Mutations in a minibinder against a Perkinsela leucine-rich repeat protein

The target is a leucine-rich repeat protein from Perkinsela sp. CCAP 1560/4, or possibly one domain of it.

Target sequence: MDQPGRLPQRMRYLNVLKNELSGYLNLARLPDTLKYFMAGKNQFSGSVHFTRLPAVLKILELSCNQLSGPLDLTRLPSSLSTLCLNKNSFSGTVDLSQLPQGLEQLYFSNNALSGEAFISDTFFDRVKVRDTNIIKRHMG

Starting binder sequence: MSKIAEILKKAKEEGKDVKDVGKELADYIKENGLEAILELSLEEAKAFERFVIRFIGLYPEERDTEELEEIFKVFEKVLIALNENYPLQ

This is the structural model for those sequences.
């Protein structure tokens, strides 16, 4: 049950798509019950930390913002199935050696990411890198 | 087997396009109401949730079309209802 004075502590779905929201996005402040977060097509900017996501999160959709900086995807929750980061200004290289086993889709398209990304056969076709300087390599 | 599960099974067997399957499922929910999800077994509800998650994630750039936006709105309600009625992980 929700605690008095704090709504929505039991929130499982948050969609703020296409709302002209701006500023920094602090994912560590998301409710720990959240399964689906969609914040694409806004004007969020700055870097984003992916190391304190809700443990039950299944969808994180941040496409079409002005997010930037490096990505640390080595501590994604095991529940995560879909991660959409396309059409932002993320940069640097990515370490894809610790993707959660259930990850079905990972979109990096249209970013400033670069370098070789070593990807296991399981995930190879699930990682989309169109319009980046990432070179996908099979692990091993 | 529920009608939703039949649509998903047939789509997988026939290799149907995800957008076409999404439209068919959304139309079914619009025609029969959200109560249609109550006919699902737990395993069928999990399969439907997985499909909806996949659908939402595959086409972020295509959410600008009016047709896809309406389907997404239906599926938002479906996700909420599934989580209220089934012990999904």
């Amino acid at each position: 049950m929700d605690q008095p004075g704090r709504l929505p502590q039991r929130m499982r779905y948050l969609n703020v798509l296409k709302n002209e929201l701006s500023g920094y996005l602090n994912l560590a402040r998301l409710p720990d019950t959240l399964k689906y977060f969609m914040a694409g097509k806004n004007q969020f900017s700055g870097s984003v930390h992916f190391t304190r996501l809700p443990a039950v999160l299944k969808i994180l959709e941040l496409s079409c913002n002005q997010l930037s900086g490096p990505l640390d995807l080595t501590r994604l929750p095991s529940s995560l199935s879909t991660l959409c980061l396309n059409k932002n200004s993320f940069s640097g290289t990515v370490d894809l050696s610790q993707l959660p086993q259930g990850l079905e889709q990972l979109y990096f398209s249209n970013n400033a990411l670069s370098g070789e990304a070593f990807i296991s056969d399981t995930f190879f076709d699930r990682v989309k890198v169109r319009d980046t300087n990432i070179i996908k390599r099979h692990m091993g | 087997m529920s009608k939703i599960a039949e649509i998903l099974k047939k789509a997988k067997e026939e290799g149907k396009d995800v957008k076409d399957v999404g439209k068919e499922l959304a139309d079914y929910i619009k025609e029969n109401g959200l109560e249609a999800i109550l006919e699902l077994s737990l395993e069928e509800a999990k399969a439907f949730e997985r499909f909806v998650i996949r659908f939402i994630g595959l086409y972020p750039e295509e959410r600008d079309t009016e047709e896809l936006e309406e389907i997404f709105k239906v599926f938002e309600k479906v996700l909420i209802a599934l989580n209220e009625n089934y012990p999904l992980q």

All structures and outcomes here are computational predictions, untested by experiment.

The first variant puts histidine in place of the binder's Glu61, which hydrogen-bonds to the target's Asn86 and rests against its Lys87, and glutamate in place of Gln89, whose backbone bonds to the target's Lys58. It is predicted to bind more weakly than the starting design, which remains the current lead. Its placement on the target is uncertain, and neither mutation can be singled out.

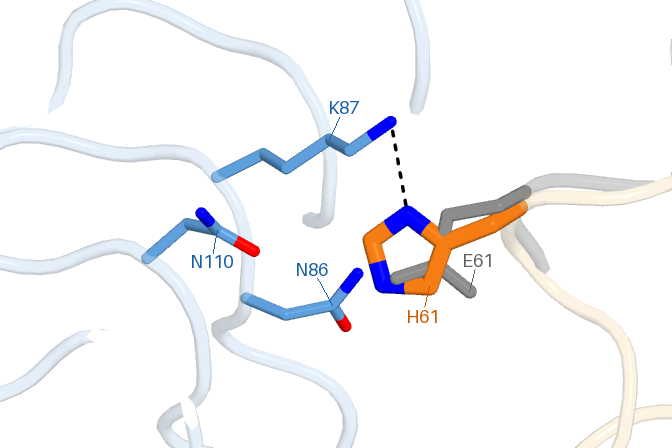
Histidine in place of binder Glu61, with target Asn86, Lys87 and Asn110; close-ups show old side chains gray, new ones orange and target residues blue. Dashes in these pictures mark polar contacts in a single prediction; a bond that most other predictions lack is treated as absent in the text.

Next, phenylalanine replaces the binder's Glu49, which hydrogen-bonds to target Tyr36 and forms a salt bridge with target Lys58. Aspartate also replaces Glu76, a hydrogen-bond partner of target Tyr13 and Asn15. A much weaker binder is expected. No reliable arrangement emerges, but phenylalanine cannot make glutamate's polar contacts, and the shorter aspartate may not reach its partners.

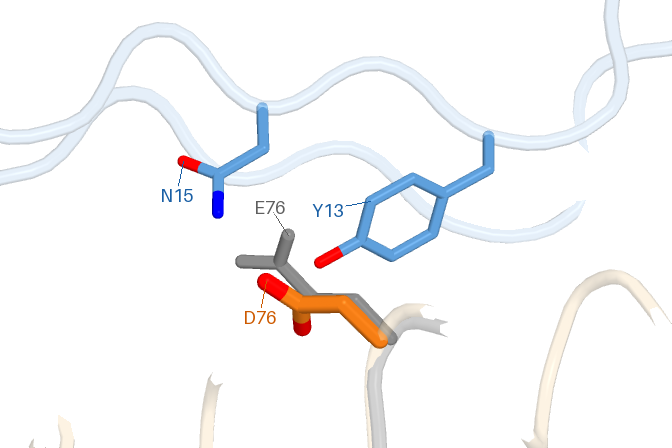
Aspartate in place of binder Glu76, overlaid on the earlier pose, with target Tyr13 and Asn15.

The binder's Ile53 nestles against target Tyr36, Lys58 and Ile59. Glutamine in its place, together with asparagine in place of binder Glu61, the partner of target Asn86, is expected to reduce affinity. The docking is uncertain. A polar amide may suit this largely greasy patch poorly, though the lost charge at 61 could also matter.

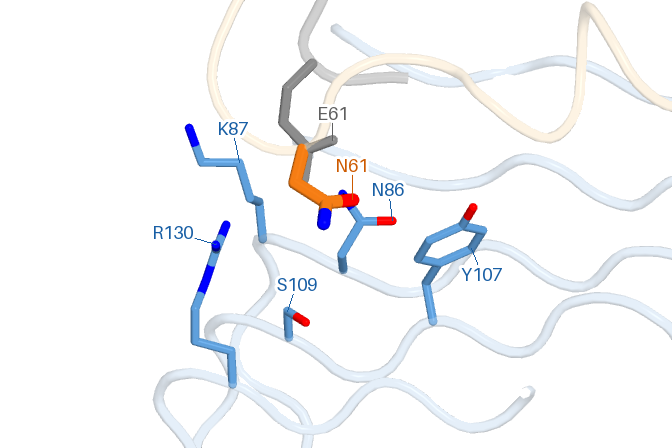
Asparagine in place of binder Glu61, with target Asn86, Lys87, Tyr107, Ser109 and Arg130.

In a binder loop, Asp64 forms salt bridges with target Lys18 and Lys41. Histidine in its place is predicted to be deleterious. The new contacts cannot be assigned, but a mostly neutral ring is probably a poor partner for positive lysines.

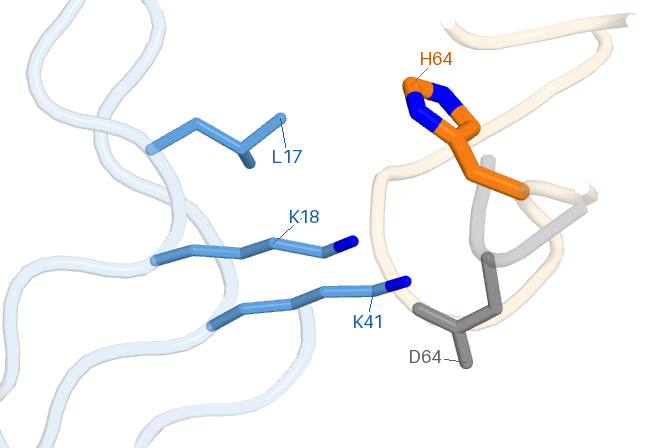
Histidine in place of binder Asp64, overlaid on the earlier pose, with target Leu17, Lys18 and Lys41.

Another variant has methionine in place of binder Arg54 and tyrosine in place of Leu88, residues whose backbones bond to target Gln105 and Lys35, respectively. Weaker binding is predicted, with no dependable geometry. Backbone bonds do not require a particular side chain, so the contacts leave this result unexplained.

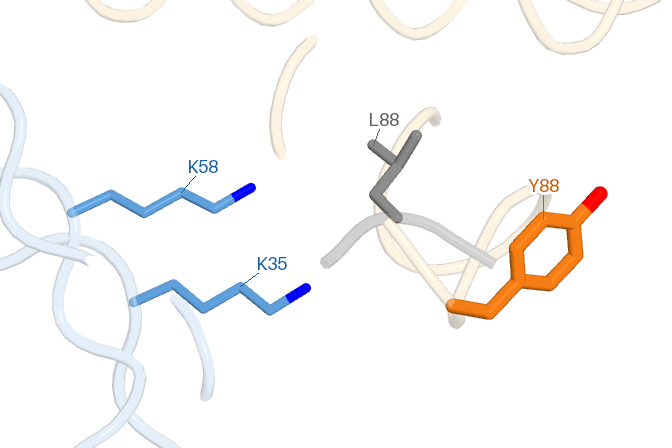
Tyrosine in place of binder Leu88, overlaid on the earlier pose, with target Lys35 and Lys58.

Glutamate in place of binder Asp64 lengthens the acid that pairs with target Lys18 and Lys41. The mutation is predicted to be neutral and is not kept. The salt bridges survive and the longer chain leans on Lys41, suggesting that charge matters more than length in this setting.

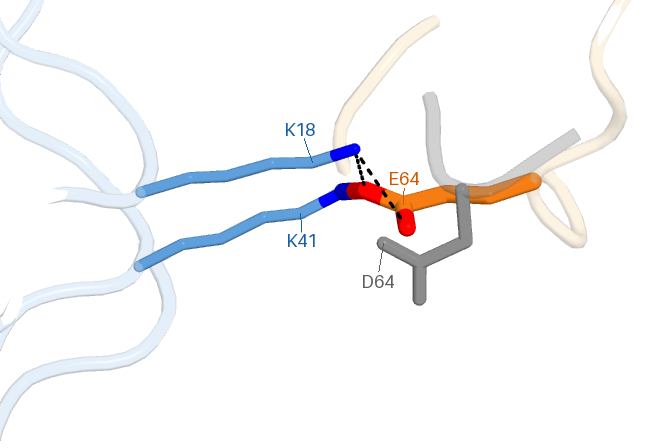
Glutamate in place of binder Asp64, with target Lys18 and Lys41.

Leucine in place of binder Glu76 changes the residue that lies against target Tyr13 and hydrogen-bonds to it and to Asn15. This variant is expected to be a weaker binder. Its position on the target is unresolved, but the likely cost is that leucine's side chain cannot hydrogen-bond.

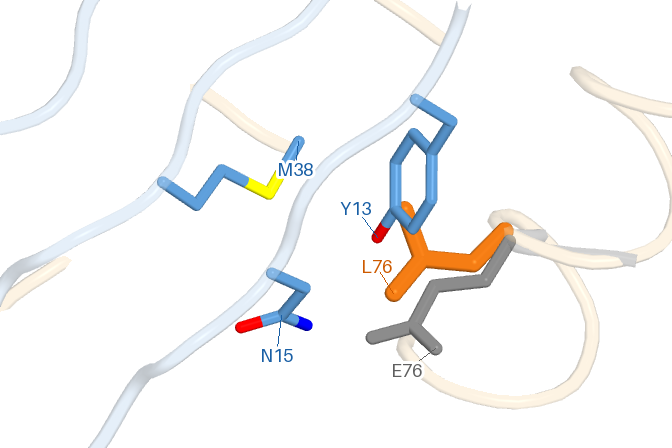
Leucine in place of binder Glu76, overlaid on the earlier pose, with target Tyr13, Asn15 and Met38.

The binder's Pro60 only grazes the target's Lys41, Glu61, Ser63 and Asn86, while its Glu69 pairs with target Lys18. With phenylalanine in place of Pro60 and arginine in place of Glu69, the design is predicted to bind far more tightly and becomes the current lead. Phe60 lies against the target's Leu17, Met38 and Glu61, and its backbone bonds to Asn86. The binder's own Glu61 shifts from target Lys87 to Tyr107. The ring plausibly covers an underused hydrophobic surface, while Arg69 brings a like charge near Lys18, although this variant cannot separate their effects.

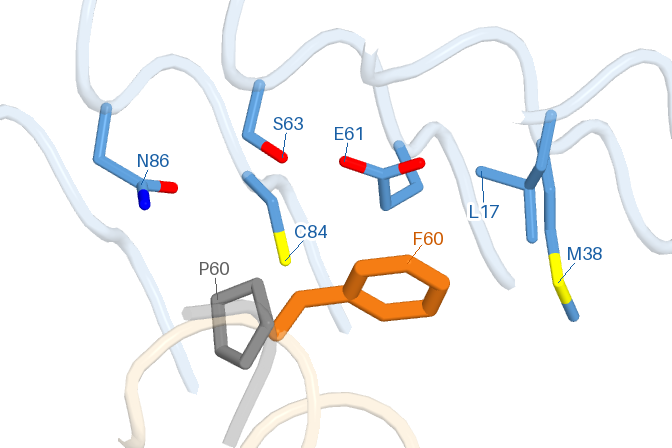
Phenylalanine in place of binder Pro60, with target Leu17, Met38, Glu61, Ser63, Cys84 and Asn86.

On this new background, tyrosine goes in place of binder Glu49, still the partner of target Tyr36 and Lys58. It is expected to reduce affinity sharply, and no trustworthy pose is found. Like phenylalanine earlier, tyrosine adds bulk and removes charge, suggesting that the site needs an acid or has little room for a ring.

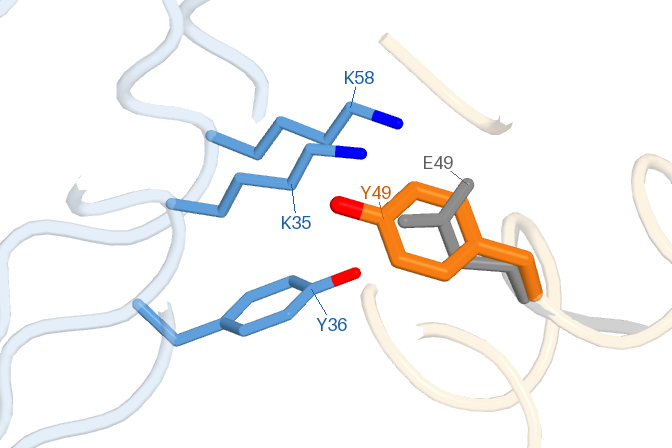
Tyrosine in place of binder Glu49, overlaid on the earlier pose, with target Lys35, Tyr36 and Lys58.

In the current lead, Arg50 forms a salt bridge with target Glu104, and Leu58 just brushes target Gln105 and Tyr107. Asparagine in place of Arg50 with phenylalanine in place of Leu58 is predicted to be neutral, and neither is kept. Asn50 makes no lasting contact, while the backbones of binder Phe58 and Gly57 bond to target Gln105 and Tyr107, respectively. Either the salt bridge matters little or these bonds offset its loss.

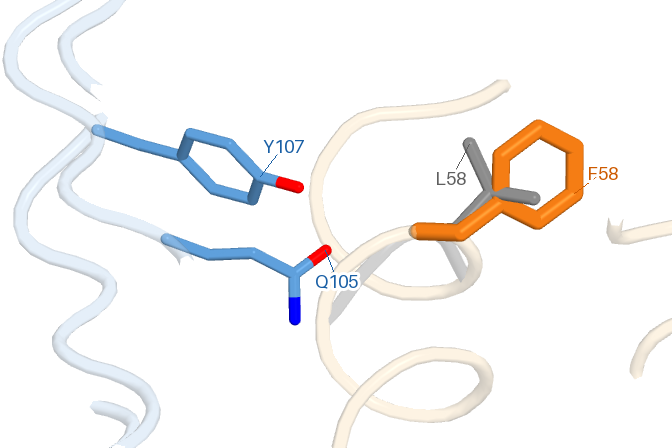
Phenylalanine in place of binder Leu58, with target Gln105 and Tyr107.

The following variant has lysine in place of binder Arg50, the partner of target Glu104, and glutamine in place of Phe60, which covers target Leu17 and Met38. Much weaker binding is predicted. Lys50 finds no stable partner. Gln60 touches the target's Glu61 and Cys84 and hydrogen-bonds to Ser63 and Asn86, but both it and binder Phe72 are now out of contact with Leu17 and Met38. The polar bonds probably cannot repay that lost packing, though Lys50 may contribute.

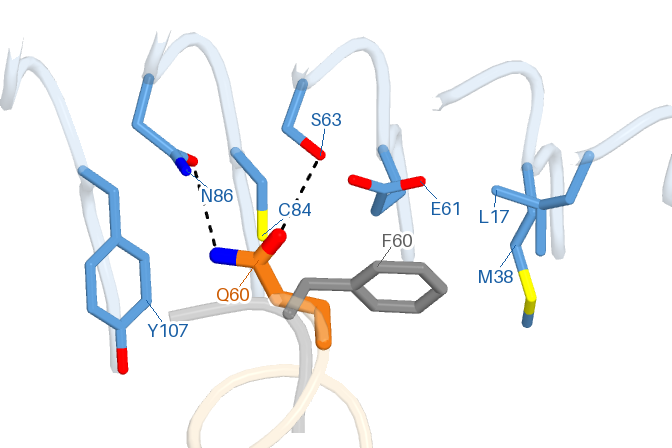
Glutamine in place of binder Phe60, with target Leu17, Met38, Glu61, Ser63, Cys84, Asn86 and Tyr107.

Valine in place of binder Phe60, on its own, puts a small hydrophobic residue where the ring meets target Leu17 and Met38. It is predicted to be strongly deleterious. Val60 touches only the target's Glu61 and Cys84, and binder Phe72 loses Leu17. This isolates the value of Phe60 and suggests that size and reach matter as well as hydrophobicity.

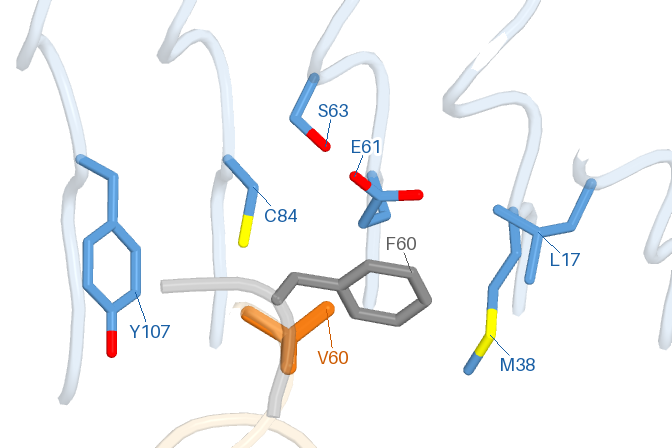
Valine in place of binder Phe60, with target Leu17, Met38, Glu61, Ser63, Cys84 and Tyr107.

The binder's Ile56 sits against target Met38 and Ile59. Lysine in its place, combined with asparagine in place of Arg50, the partner of target Glu104, is expected to give a far weaker binder. The docking is unreliable. Since Asn50 appeared in a neutral variant, suspicion falls on Lys56, which would push a charge into a hydrophobic contact.

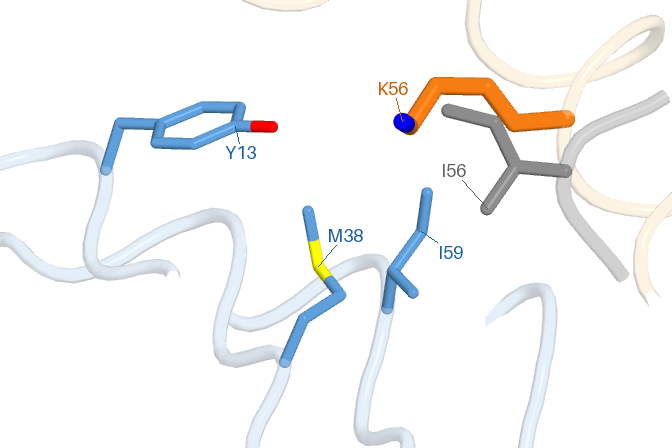
Lysine in place of binder Ile56, with target Tyr13, Met38 and Ile59.

Glutamate in place of binder Asp64 returns, in a design where the aspartate pairs only with target Lys41. It is expected to enhance affinity, and this variant becomes the current lead. Glu64 makes the same salt bridge, so the contacts do not explain the gain. Extra reach may help beside Phe60 and Arg69, as a mutation's effect can depend on its background.

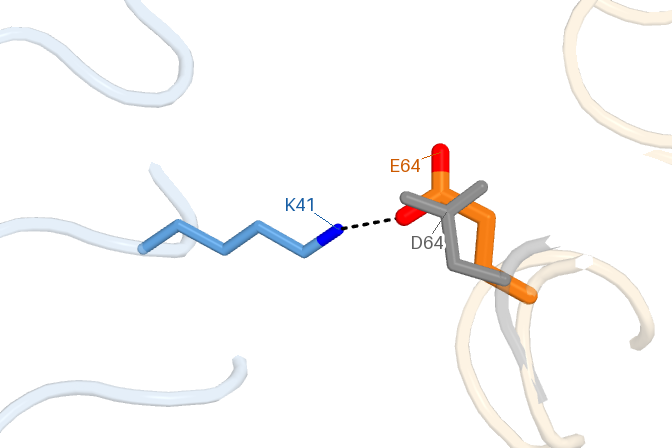
Glutamate in place of binder Asp64, with target Lys41.

Proline in place of binder Glu76 alters the helical position that hydrogen-bonds to target Tyr13 and Asn15. The design is predicted to bind much more weakly. Pro76 still touches Tyr13, but the hydrogen bonds vanish and binder Phe60 loses target Met38. As with leucine, the missing polar group is a likely cause, and proline may also distort the helix.

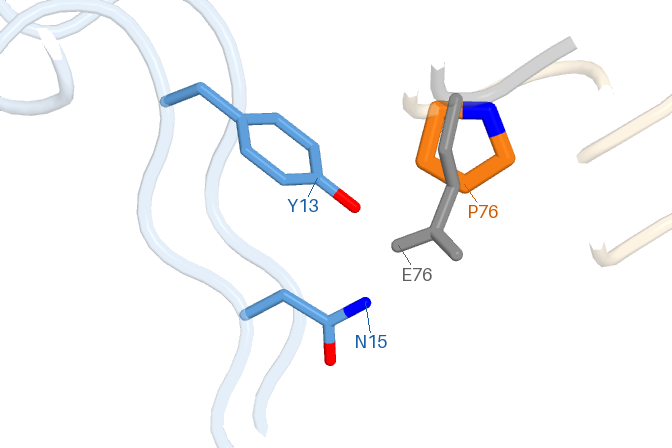
Proline in place of binder Glu76, with target Tyr13 and Asn15.

Near the binder's C-terminus, phenylalanine goes in place of Leu88, whose backbone bonds to target Lys35. The mutation is predicted to be deleterious. Phe88 loses that bond and only skims Lys35. A bulky ring may displace the tail, which would also fit the earlier tyrosine variant.

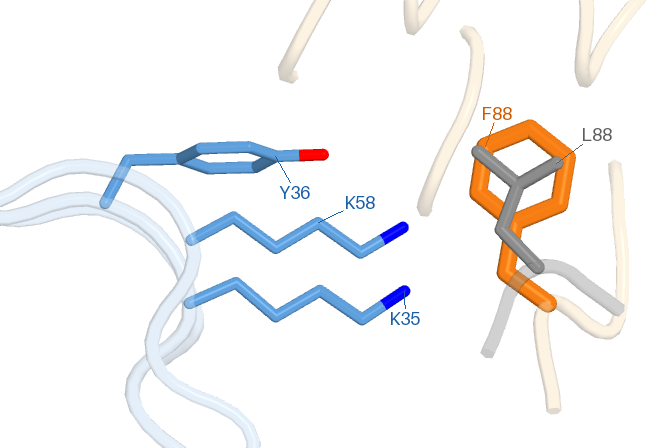
Phenylalanine in place of binder Leu88, with target Lys35, Tyr36 and Lys58.

The best design carries phenylalanine in place of Pro60, glutamate in place of Asp64 and arginine in place of Glu69. It is expected to be a much stronger binder than the starting design, and its interface is modelled with confidence.

Final binder sequence: MSKIAEILKKAKEEGKDVKDVGKELADYIKENGLEAILELSLEEAKAFERFVIRFIGLYFEERETEELREIFKVFEKVLIALNENYPLQ

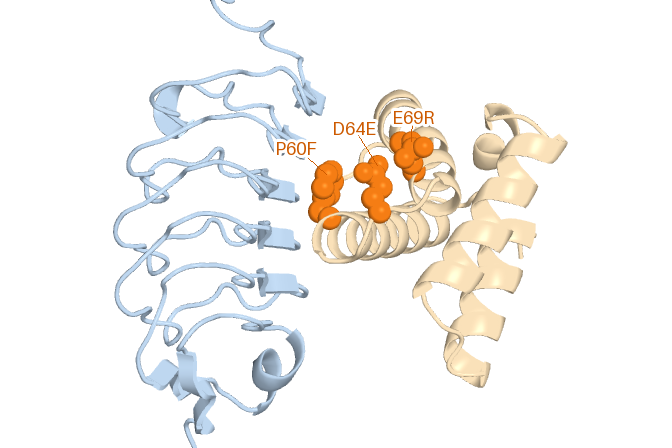
The final complex, target pale blue and binder pale orange, with side chains that differ from the start as orange spheres.

The predictions favor a binder that lays hydrophobic side chains across the target's strands. Phenylalanine at binder position 60 has the clearest support, joining Phe72 over target Leu17 and Met38. Binder Ile53 and Ile56 extend this cover across target Tyr36, Ile59 and Met38, though they were changed only alongside other residues.

Around that core, the predictions favor glutamate at binder position 49 for target Tyr36 and Lys58, at 76 for Tyr13 and Asn15, and at 64 for Lys41. The binder's Glu61, which ends up meeting target Tyr107, Ser109 and Arg130, also looks worth keeping, while Arg50 seems more negotiable and Arg69 has no demonstrated benefit of its own. The predictions disfavor valine or glutamine at 60, polar or charged residues at 53 and 56, aromatic rings at 49 and 88, and removing the acid at 64 or 76.